Side chain swaps in a nanobody against an AMMECR1 domain protein

The target is an AMMECR1 domain-containing protein from an Atribacteria bacterium: MKAKEESAYVRLARETVENYIKHGKIITPPLGLPEEMTNQKAGAFVSIKKFGNLRGCIGTFMPTQENIAQEIIKNAISAAVDDPRFSPVTVSELGDLIIFSSLF

The starting nanobody, numbered sequentially like the target and not by an antibody scheme: QVQLQESGGGLVQAGGSLRLSCAASGRTGGIDYMAWFRQTPGKEREFVAAIRLSTGSTLYADSVKGRLTISRGNAKNTVSLQMNVLKPDDTAVYYCAALQVNGDGLSHYWGQGTQVTVSS

Computed backbone of the complex, before any changes:
């Protein structure tokens, strides 16, 4: 299977999940994000898979946060720990996750 | 891919009711969220309501709370929007939307829309 180049959305979602699960830290948007991610609003979805199976998916159909970056950060955390179909993601799982995000 | 078909639109007097339906067809595996949006000429599409098919959890725009109800339909990948106490401001084209989680990521789809007209 060919590896896809990670989008800025996916990189932010992954960084968010890793920091939250490893350290209990909610990151702020890092420097260097594409301009639209910090100056526009949108709904966004984050999905998490593990070994080809759904592990969590949370999102919004309309903006609820200050910008796209904050929307993704919020929904990434929720997909990892607040999807009622699944237990929270654990540190030991992080290396097995495939994370995707897109705007709505 | 996935096609969404809305039905149930029409003309109704203020205070009346309509029930919209949306059905997904095609490669529908992995559809987990469905939603309704609406649009009047010259304005952007406006979120109305969403439902998560796996849990039944719902979300509504403030402008429609208490009057419009989204629910899962009887058939798989079908949703309904029950619209009560309709107002002239509810006049719009209503669009169904769906979010599909698949092996390649996330895809979203739109229907062609159904007209709802509420006369005063």
């Amino acid at each position: 299977m060919k590896a896809k180049e990670e989008s800025a959305y996916v990189r932010l979602a992954r960084e968010t999940v890793e920091n939250y699960i490893k350290h209990g830290k909610i990151i702020t948007p890092p420097l260097g994000l594409p301009e639209e991610m910090t100056n526009q609003k949108a709904g966004a979805f984050v999905s998490i898979k593990k070994f080809g199976n759904l592990r969590g998916c949370i999102g919004t159909f309309m903006p609820t946060q200050e910008n796209i970056a904050q929307e993704i950060i919020k929904n990434a955390i929720s997909a990892a720990v607040d999807d009622p179909r699944f237990s929270p993601v654990t540190v030991s799982e992080l290396g097995d996750l495939i994370i995707f995000s897109s705007l709505f | 891919q996935v096609q969404l078909q809305e039905s149930g639109g029409g003309l109704v007097q203020a205070g009346g009711s309509l029930r919209l339906s949306c059905a997904a067809s095609g490669r529908t595996g992995g559809i987990d969220y469905m939603a309704w949006f609406r649009q009047t000429p010259g304005k952007e599409r406006e979120f109305v309501a969403a439902i998560r098919l796996s849990t039944g959890s719902t979300l509504y725009a403030d402008s429609v709370k208490g009057r419009l109800t989204i629910s899962r339909g009887n058939a798989k990948n079908t949703v309904s929007l029950q619209m009560n106490v309709l107002k002239p401001d509810d006049t719009a084209v209503y669009y169904c939307a769906a979010l599909q989680v698949n092996g390649d990521g996330l895809s979203h789809y739109w229907g062609q829309g159904t007209q709802v007209t509420v006369s005063s």

Every structure here, and every verdict on whether a swap helps, harms or preserves binding, is computed rather than measured.

Problem: What does Leu106Lys, in the nanobody's CDR3, do to the starting design?

Solution: Predicted affinity falls steeply. Leucine rests against the target's Phe45, Ser47 and Ser101, all on strands, whereas the lysine candidate cannot be placed reliably on the target. A long, charged side chain probably suits this uncharged patch poorly.

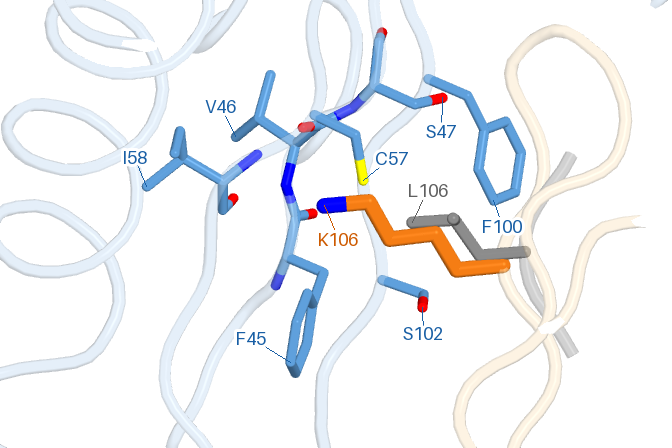
Leu106Lys laid onto the earlier design's pose near target Phe45, Ser47 and Phe100, with the old side chain gray, the new one orange and target residues blue. Here and below, any dashes link polar atoms that lie close in one sampled model; the text counts only contacts that most of the models share.

Problem: How does Leu106Arg fare at the same position?

Solution: It too is computed to be highly unfavorable, and no trustworthy pose emerges. Arginine offers more hydrogen bonding groups than lysine, but it likely poses the same difficulty, bringing length and charge where leucine fits against the target's Phe45.

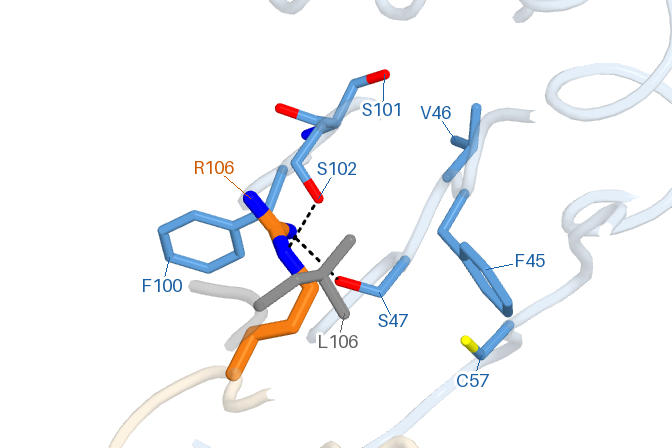
Leu106Arg beside target Phe45, Ser47 and Ser101.

Problem: What happens when Leu99Phe and Asp104Thr are made together in CDR3?

Solution: The candidate badly underperforms in silico, and its placement is uncertain. The binder's Leu99 normally touches the target's Phe45 and Phe104, while its Asp104 only grazes target Phe100. A rigid ring may crowd the aromatic pair, though either swap could be responsible.

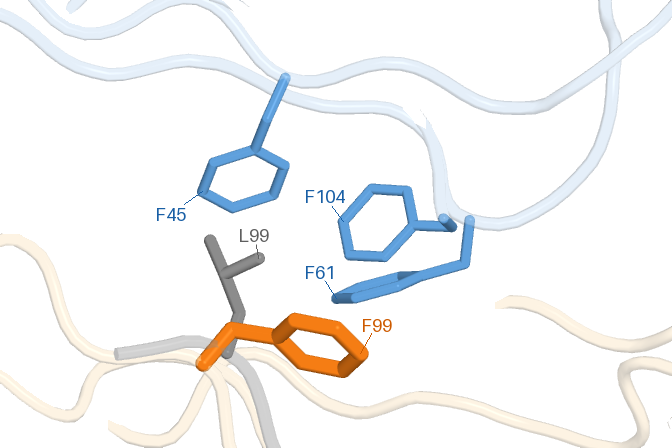
Leu99Phe with target Phe45, Phe61 and Phe104.

Problem: What is the effect of His108Asn, late in CDR3?

Solution: Predicted affinity rises sharply. Like histidine, asparagine hydrogen bonds to the backbone of target Leu103 and lies against target Phe104. Elsewhere, the binder's Arg52 and Thr55 gain contact with target Arg85. The smaller amide may let the nanobody settle better, but the unchanged local contacts do not explain so large a gain. This candidate becomes the parent sequence, on which further swaps are made.

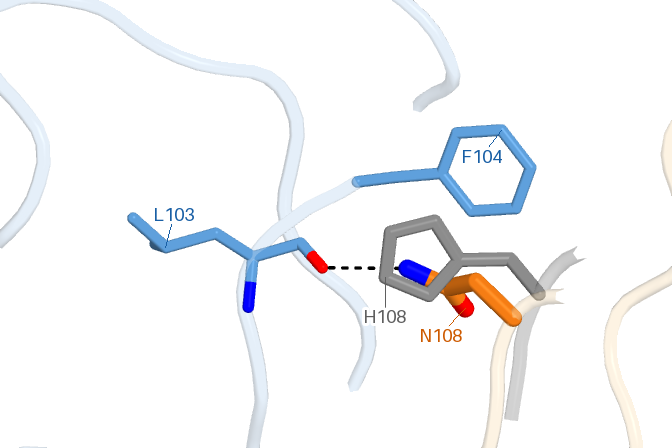
His108Asn next to target Leu103 and Phe104.

Problem: How does the parent sequence respond to Arg52Thr in CDR2 with Ser107Asn in CDR3?

Solution: The pair is inferior by the score and is dropped. The binder's Arg52 reaches three target residues, forming a salt bridge with Asp83, hydrogen bonding to the Cys57 backbone and touching Arg85. Threonine keeps none of this, although binder Tyr33 picks up a bond to Cys57. Binder position 107 has no lasting contact either way, so the lost arginine is the likelier cause.

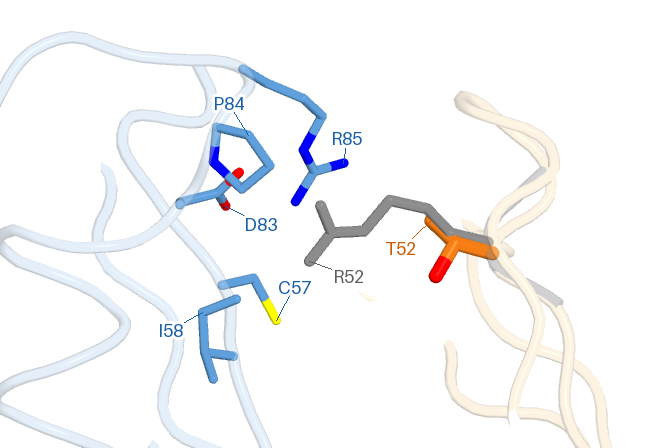
Arg52Thr with target Cys57, Asp83 and Arg85.

Problem: What comes of Val101Tyr in CDR3?

Solution: This swap is predicted to be damaging. Valine sits against the target's Ser47, Lys49 and Cys57, while tyrosine keeps Cys57 and trades the others for Leu54. The binder's Asp32 and Arg52 also lose their salt bridges to target Arg85 and Asp83, and Arg52 loses its backbone hydrogen bond. The large ring may be shifting the neighboring loops.

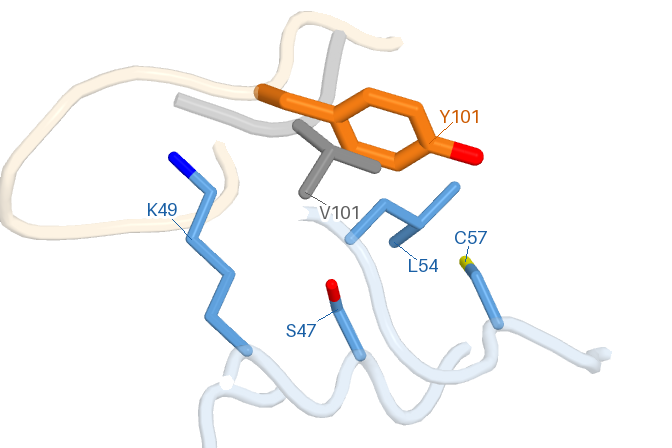
Val101Tyr among target Ser47, Lys49, Leu54 and Cys57.

Problem: Does Tyr33Trp in CDR1 change anything?

Solution: It is predicted to be tolerated, with no clear gain. Both rings lie against the target's Phe45 and Phe61. Binder Leu59 now reaches target Phe61 and binder Asn108 bonds to target Ser102, but binder Arg52 lets go of target Cys57, Asp83 and Arg85. These changes seem to cancel, and the parent sequence keeps tyrosine.

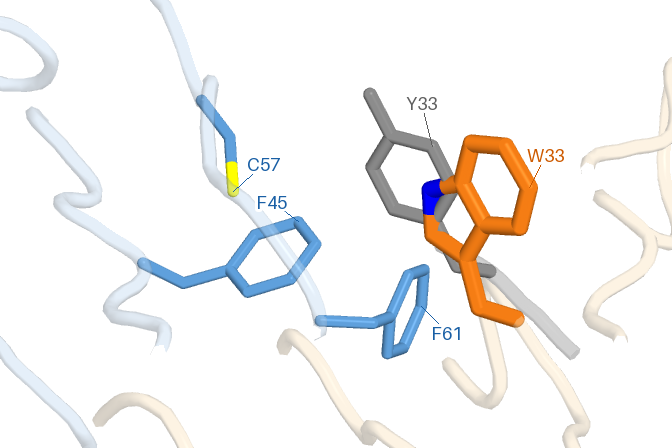
Tyr33Trp against target Phe45, Cys57 and Phe61.

Problem: What does Gly103Asp in CDR3 do?

Solution: The candidate outperforms the parent sequence in silico. Glycine only brushes the target's Lys49, whereas aspartate forms a salt bridge with it, giving that positive charge a partner. The binder's Tyr33 also regains the hydrogen bond to the target's Cys57 backbone that it has in the starting design. The new charge pair plausibly drives the gain, and Asp103 is carried forward.

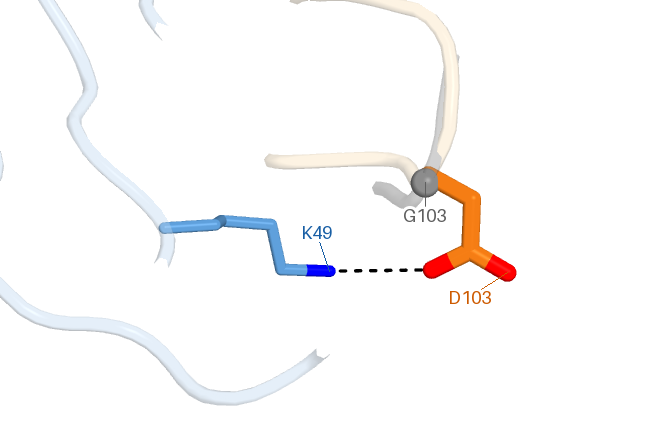
Gly103Asp beside target Lys49.

Problem: How do Ser54Gly in CDR2 and Leu106Asn in CDR3 fare together?

Solution: Predicted affinity holds level, and neither swap is adopted. Glycine gives up the serine's hydrogen bond to target Arg85. Asparagine exchanges leucine's broad contact with target Phe45, Ser47 and Phe100 through Ser102 for hydrogen bonds to Ser47 and Ser102, while binder Val101 gains target Leu54. A neutral polar side chain of about leucine's size appears workable among these serines, though the two swaps could be offsetting each other.

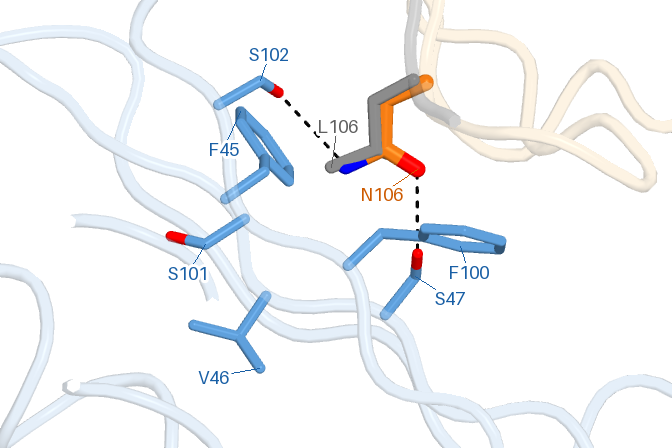
Leu106Asn with target Phe45, Ser47 and Ser102.

Problem: What follows from Leu99Trp in CDR3?

Solution: The swap is computed to be strongly unfavorable. Tryptophan retains leucine's target partners, Phe45 and Phe104, and adds Phe61 and Leu103, while the backbone of binder Asn102 gains a bond to target Lys49. However, binder Tyr33 loses its bond to target Cys57, and binder Arg52 and Ser54 lose target Arg85. The bulky ring may wedge the surfaces apart, which would also fit the earlier phenylalanine candidate. Touching more residues need not mean fitting better.

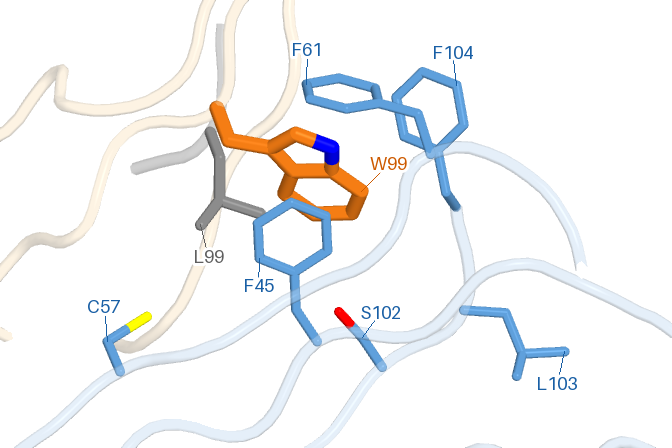
Leu99Trp among target Phe45, Phe61, Leu103 and Phe104.

Problem: How does Tyr33Trp fare now that the parent sequence carries Asp103?

Solution: This time it underperforms in silico. Tryptophan again meets the target's Phe45 and Phe61, but the tyrosine it replaces now also hydrogen bonds to the target's Cys57 backbone. That bond disappears, along with the salt bridge from binder Arg52 to target Asp83. The same swap probably costs more because tyrosine is doing more in this background.

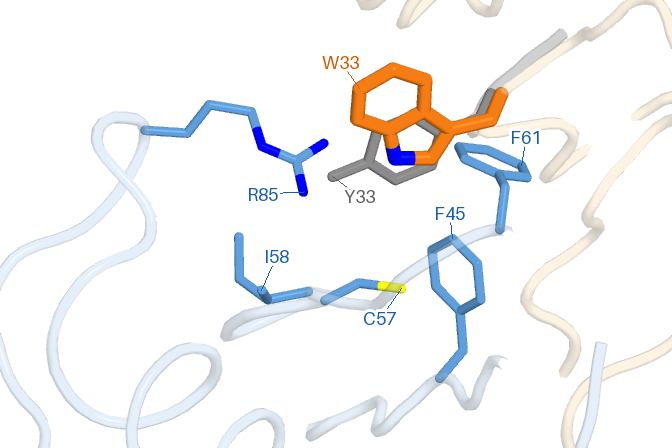
Tyr33Trp with target Phe45, Cys57, Phe61 and Arg85.

Problem: What is the result of combining Asp104Ser and Leu106Phe in CDR3?

Solution: Predicted affinity falls a long way. Serine, like aspartate, scarcely meets target Phe100. Phenylalanine spreads onto the target's Val46 and Cys57 and leaves Ser102, while binder Tyr33 loses its bond to Cys57, and binder Arg52 and Val101 lose target Arg85 and Ser47, respectively. Crowding by the ring is a reasonable guess, but removing the aspartate may matter too.

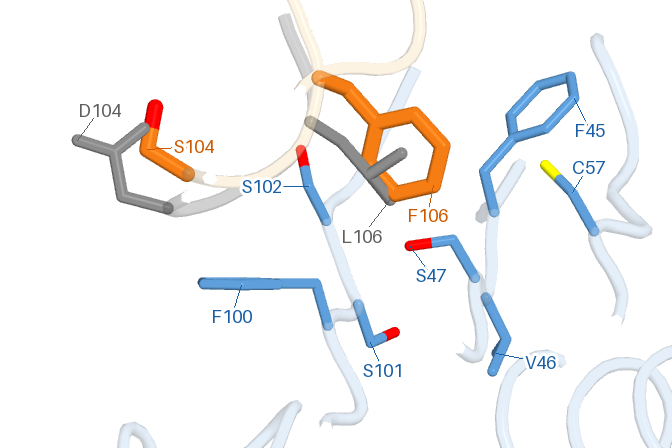
Leu106Phe and Asp104Ser near target Phe45, Val46, Cys57 and Phe100.

Problem: What does Asp32Ser in CDR1 do?

Solution: It is computed to be unfavorable. Aspartate forms a salt bridge with the target's Arg85, and serine finds no regular partner. Binder Arg52 also loses target Asp83 and Arg85, and binder Tyr33 loses its Cys57 bond, despite new hydrogen bonds from CDR3 to target Lys49 and Ser102. The aspartate may help offset the repulsion between the two nearby arginines.

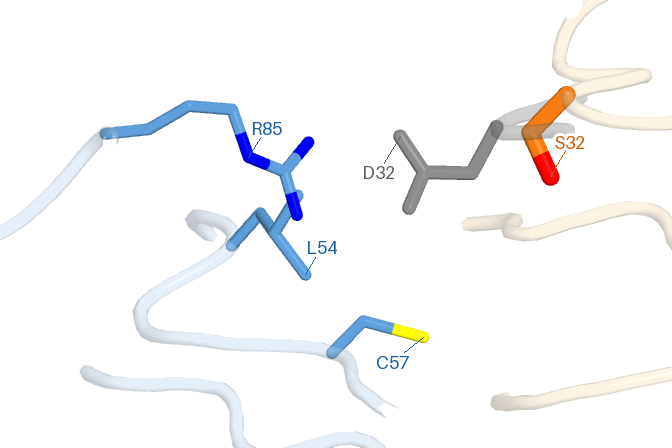
Asp32Ser near target Leu54, Cys57 and Arg85.

Problem: How does the parent sequence take Tyr33Met in CDR1 with Arg52Asp in CDR2?

Solution: The candidate is far inferior by the score. Methionine still touches the target's Phe45 and Phe61 but drops the hydrogen bond to Cys57. The new aspartate pairs with target Arg85, replacing the arginine's bridge to target Asp83. Binder Ser54 loses its bond to Arg85, and binder Val101 loses target Ser47 and Lys49. Removing a like-charge pairing is evidently not enough here, though the blame cannot be divided between the swaps.

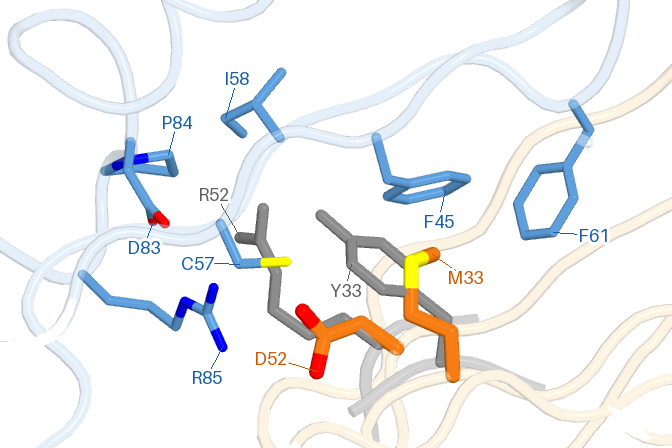
Tyr33Met and Arg52Asp with target Phe45, Cys57, Phe61, Asp83 and Arg85.

Problem: What happens with Thr55Asp in CDR2 and Gln100Arg in CDR3?

Solution: Together they are predicted to be advantageous. Threonine lies against target Arg85, while aspartate only skims Pro84 and Arg85. Neither residue at binder position 100 engages the target consistently. Binder Tyr33 settles against target Cys57, Arg52 against target Pro84, and the Asn102 backbone bonds to target Lys49. Meanwhile, binder Arg52 loses its salt bridge and Val101 loses target Ser47 and Lys49. Negative charge near Arg85 may help, but the contacts give no clear explanation or credit to either swap. Both enter the parent sequence.

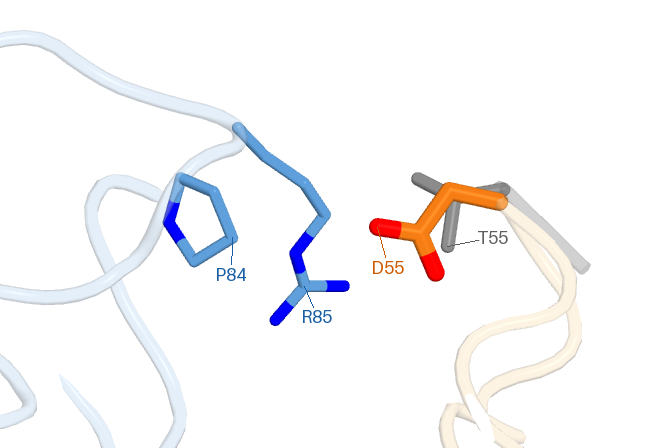
Thr55Asp beside target Pro84 and Arg85.

Problem: What is the effect of Tyr33Phe, which removes just a hydroxyl from CDR1?

Solution: It is predicted to be severely damaging. The ring keeps the target's Phe45 and Phe61 but loses both its contact and its hydrogen bond with Cys57. Binder Arg52 bonds to that backbone instead and leaves target Pro84, while binder Ser54 and Ala97 lose target Arg85 and Phe104, respectively. The hydroxyl seems to help position the surrounding interface.

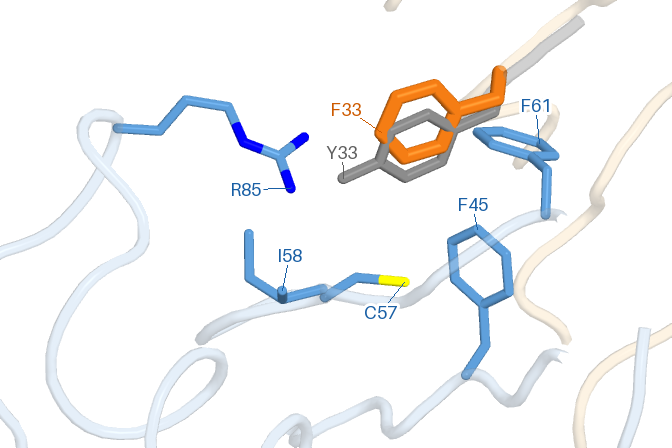
Tyr33Phe with target Phe45, Cys57 and Phe61.

Problem: And how does Tyr33Val fare?

Solution: Predicted affinity falls, though less steeply. Of tyrosine's target partners, the short valine keeps only Phe61, which binder Leu59 now also touches. Binder Arg52 again moves from target Pro84 to the Cys57 backbone, and binder Ser54 loses its bond to target Arg85. The missing hydroxyl is again a likely cost, but the contacts leave it unclear why valine does better than phenylalanine.

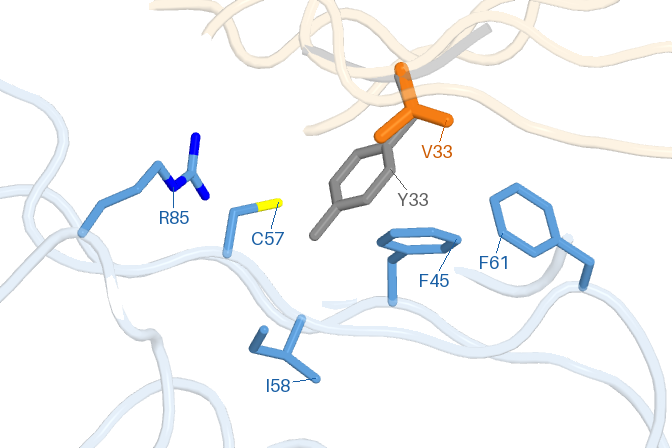
Tyr33Val with target Phe45, Cys57 and Phe61.

Problem: What comes of Ser54Phe in CDR2 with Asn108Arg in CDR3?

Solution: The pair underperforms by a wide margin in silico. Phenylalanine leans on target Arg85 in place of serine's hydrogen bond. Arginine still touches target Phe104, but bonds to that residue's backbone instead of Leu103's. Binder Arg52 recovers its salt bridge to target Asp83, yet binder Tyr33, Ala97 and Leu106 lose packing against target Cys57, Phe104 and Ser102, respectively. Either larger side chain could be disturbing the fit.

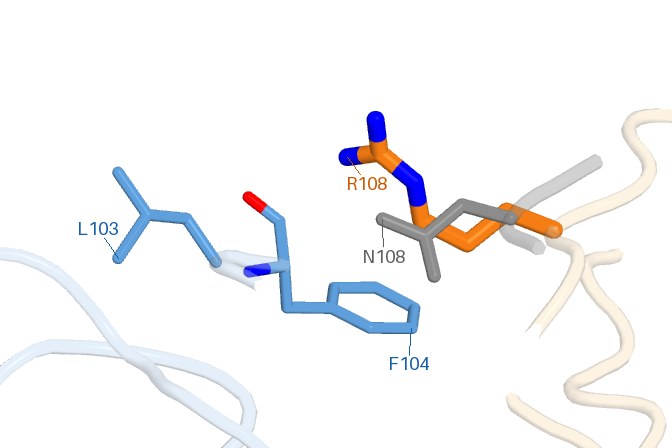
Asn108Arg next to target Leu103 and Phe104.

The best design overall carries Thr55Asp, Gln100Arg, Gly103Asp and His108Asn. It is far superior to the start by the score, and its interface is modelled with confidence.

Its sequence is: QVQLQESGGGLVQAGGSLRLSCAASGRTGGIDYMAWFRQTPGKEREFVAAIRLSDGSTLYADSVKGRLTISRGNAKNTVSLQMNVLKPDDTAVYYCAALRVNDDGLSNYWGQGTQVTVSS

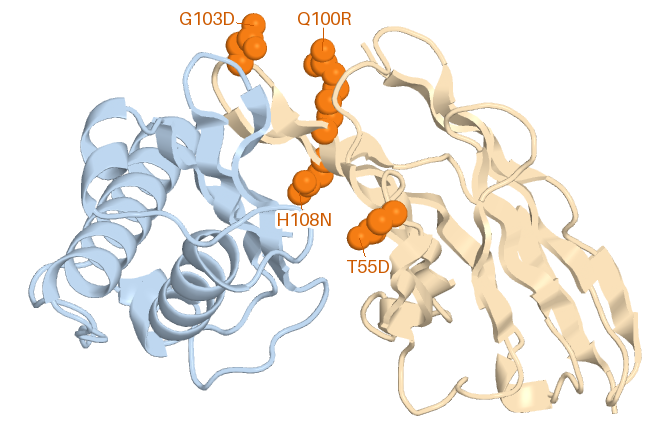
The whole final complex, with the target pale blue, the nanobody pale orange and the side chains that differ from the start as orange spheres.

For this target, the predictions favor a close hydrophobic fit over Phe45, Phe61 and Phe104. The binder supplies it with Tyr33, Leu99 and Leu106, supported by Ala35, Ala50, Ala97 and the framework's Phe37, Phe47 and Trp110, although those supporting positions are untested. Binder position 33 does best as tyrosine, which combines a ring with a hydrogen bond to the target's Cys57 backbone. Positions 99 and 106 favor leucine, with asparagine a possible alternative at 106, and position 108 favors a compact amide that bonds to the target's Leu103 backbone.

Around that core, the predictions favor acidic partners for the target's basic residues: binder Asp103 for Lys49 and binder Asp32 for Arg85. Binder Arg52 appears worth keeping beside target Pro84 and Arg85, while Asp55 and Arg100 are supported only as a pair. They disfavor long, positively charged side chains at binder position 106, loss of the Tyr33 hydroxyl, and bulky rings at 99, 101 and probably 106, where new local contacts come with losses elsewhere.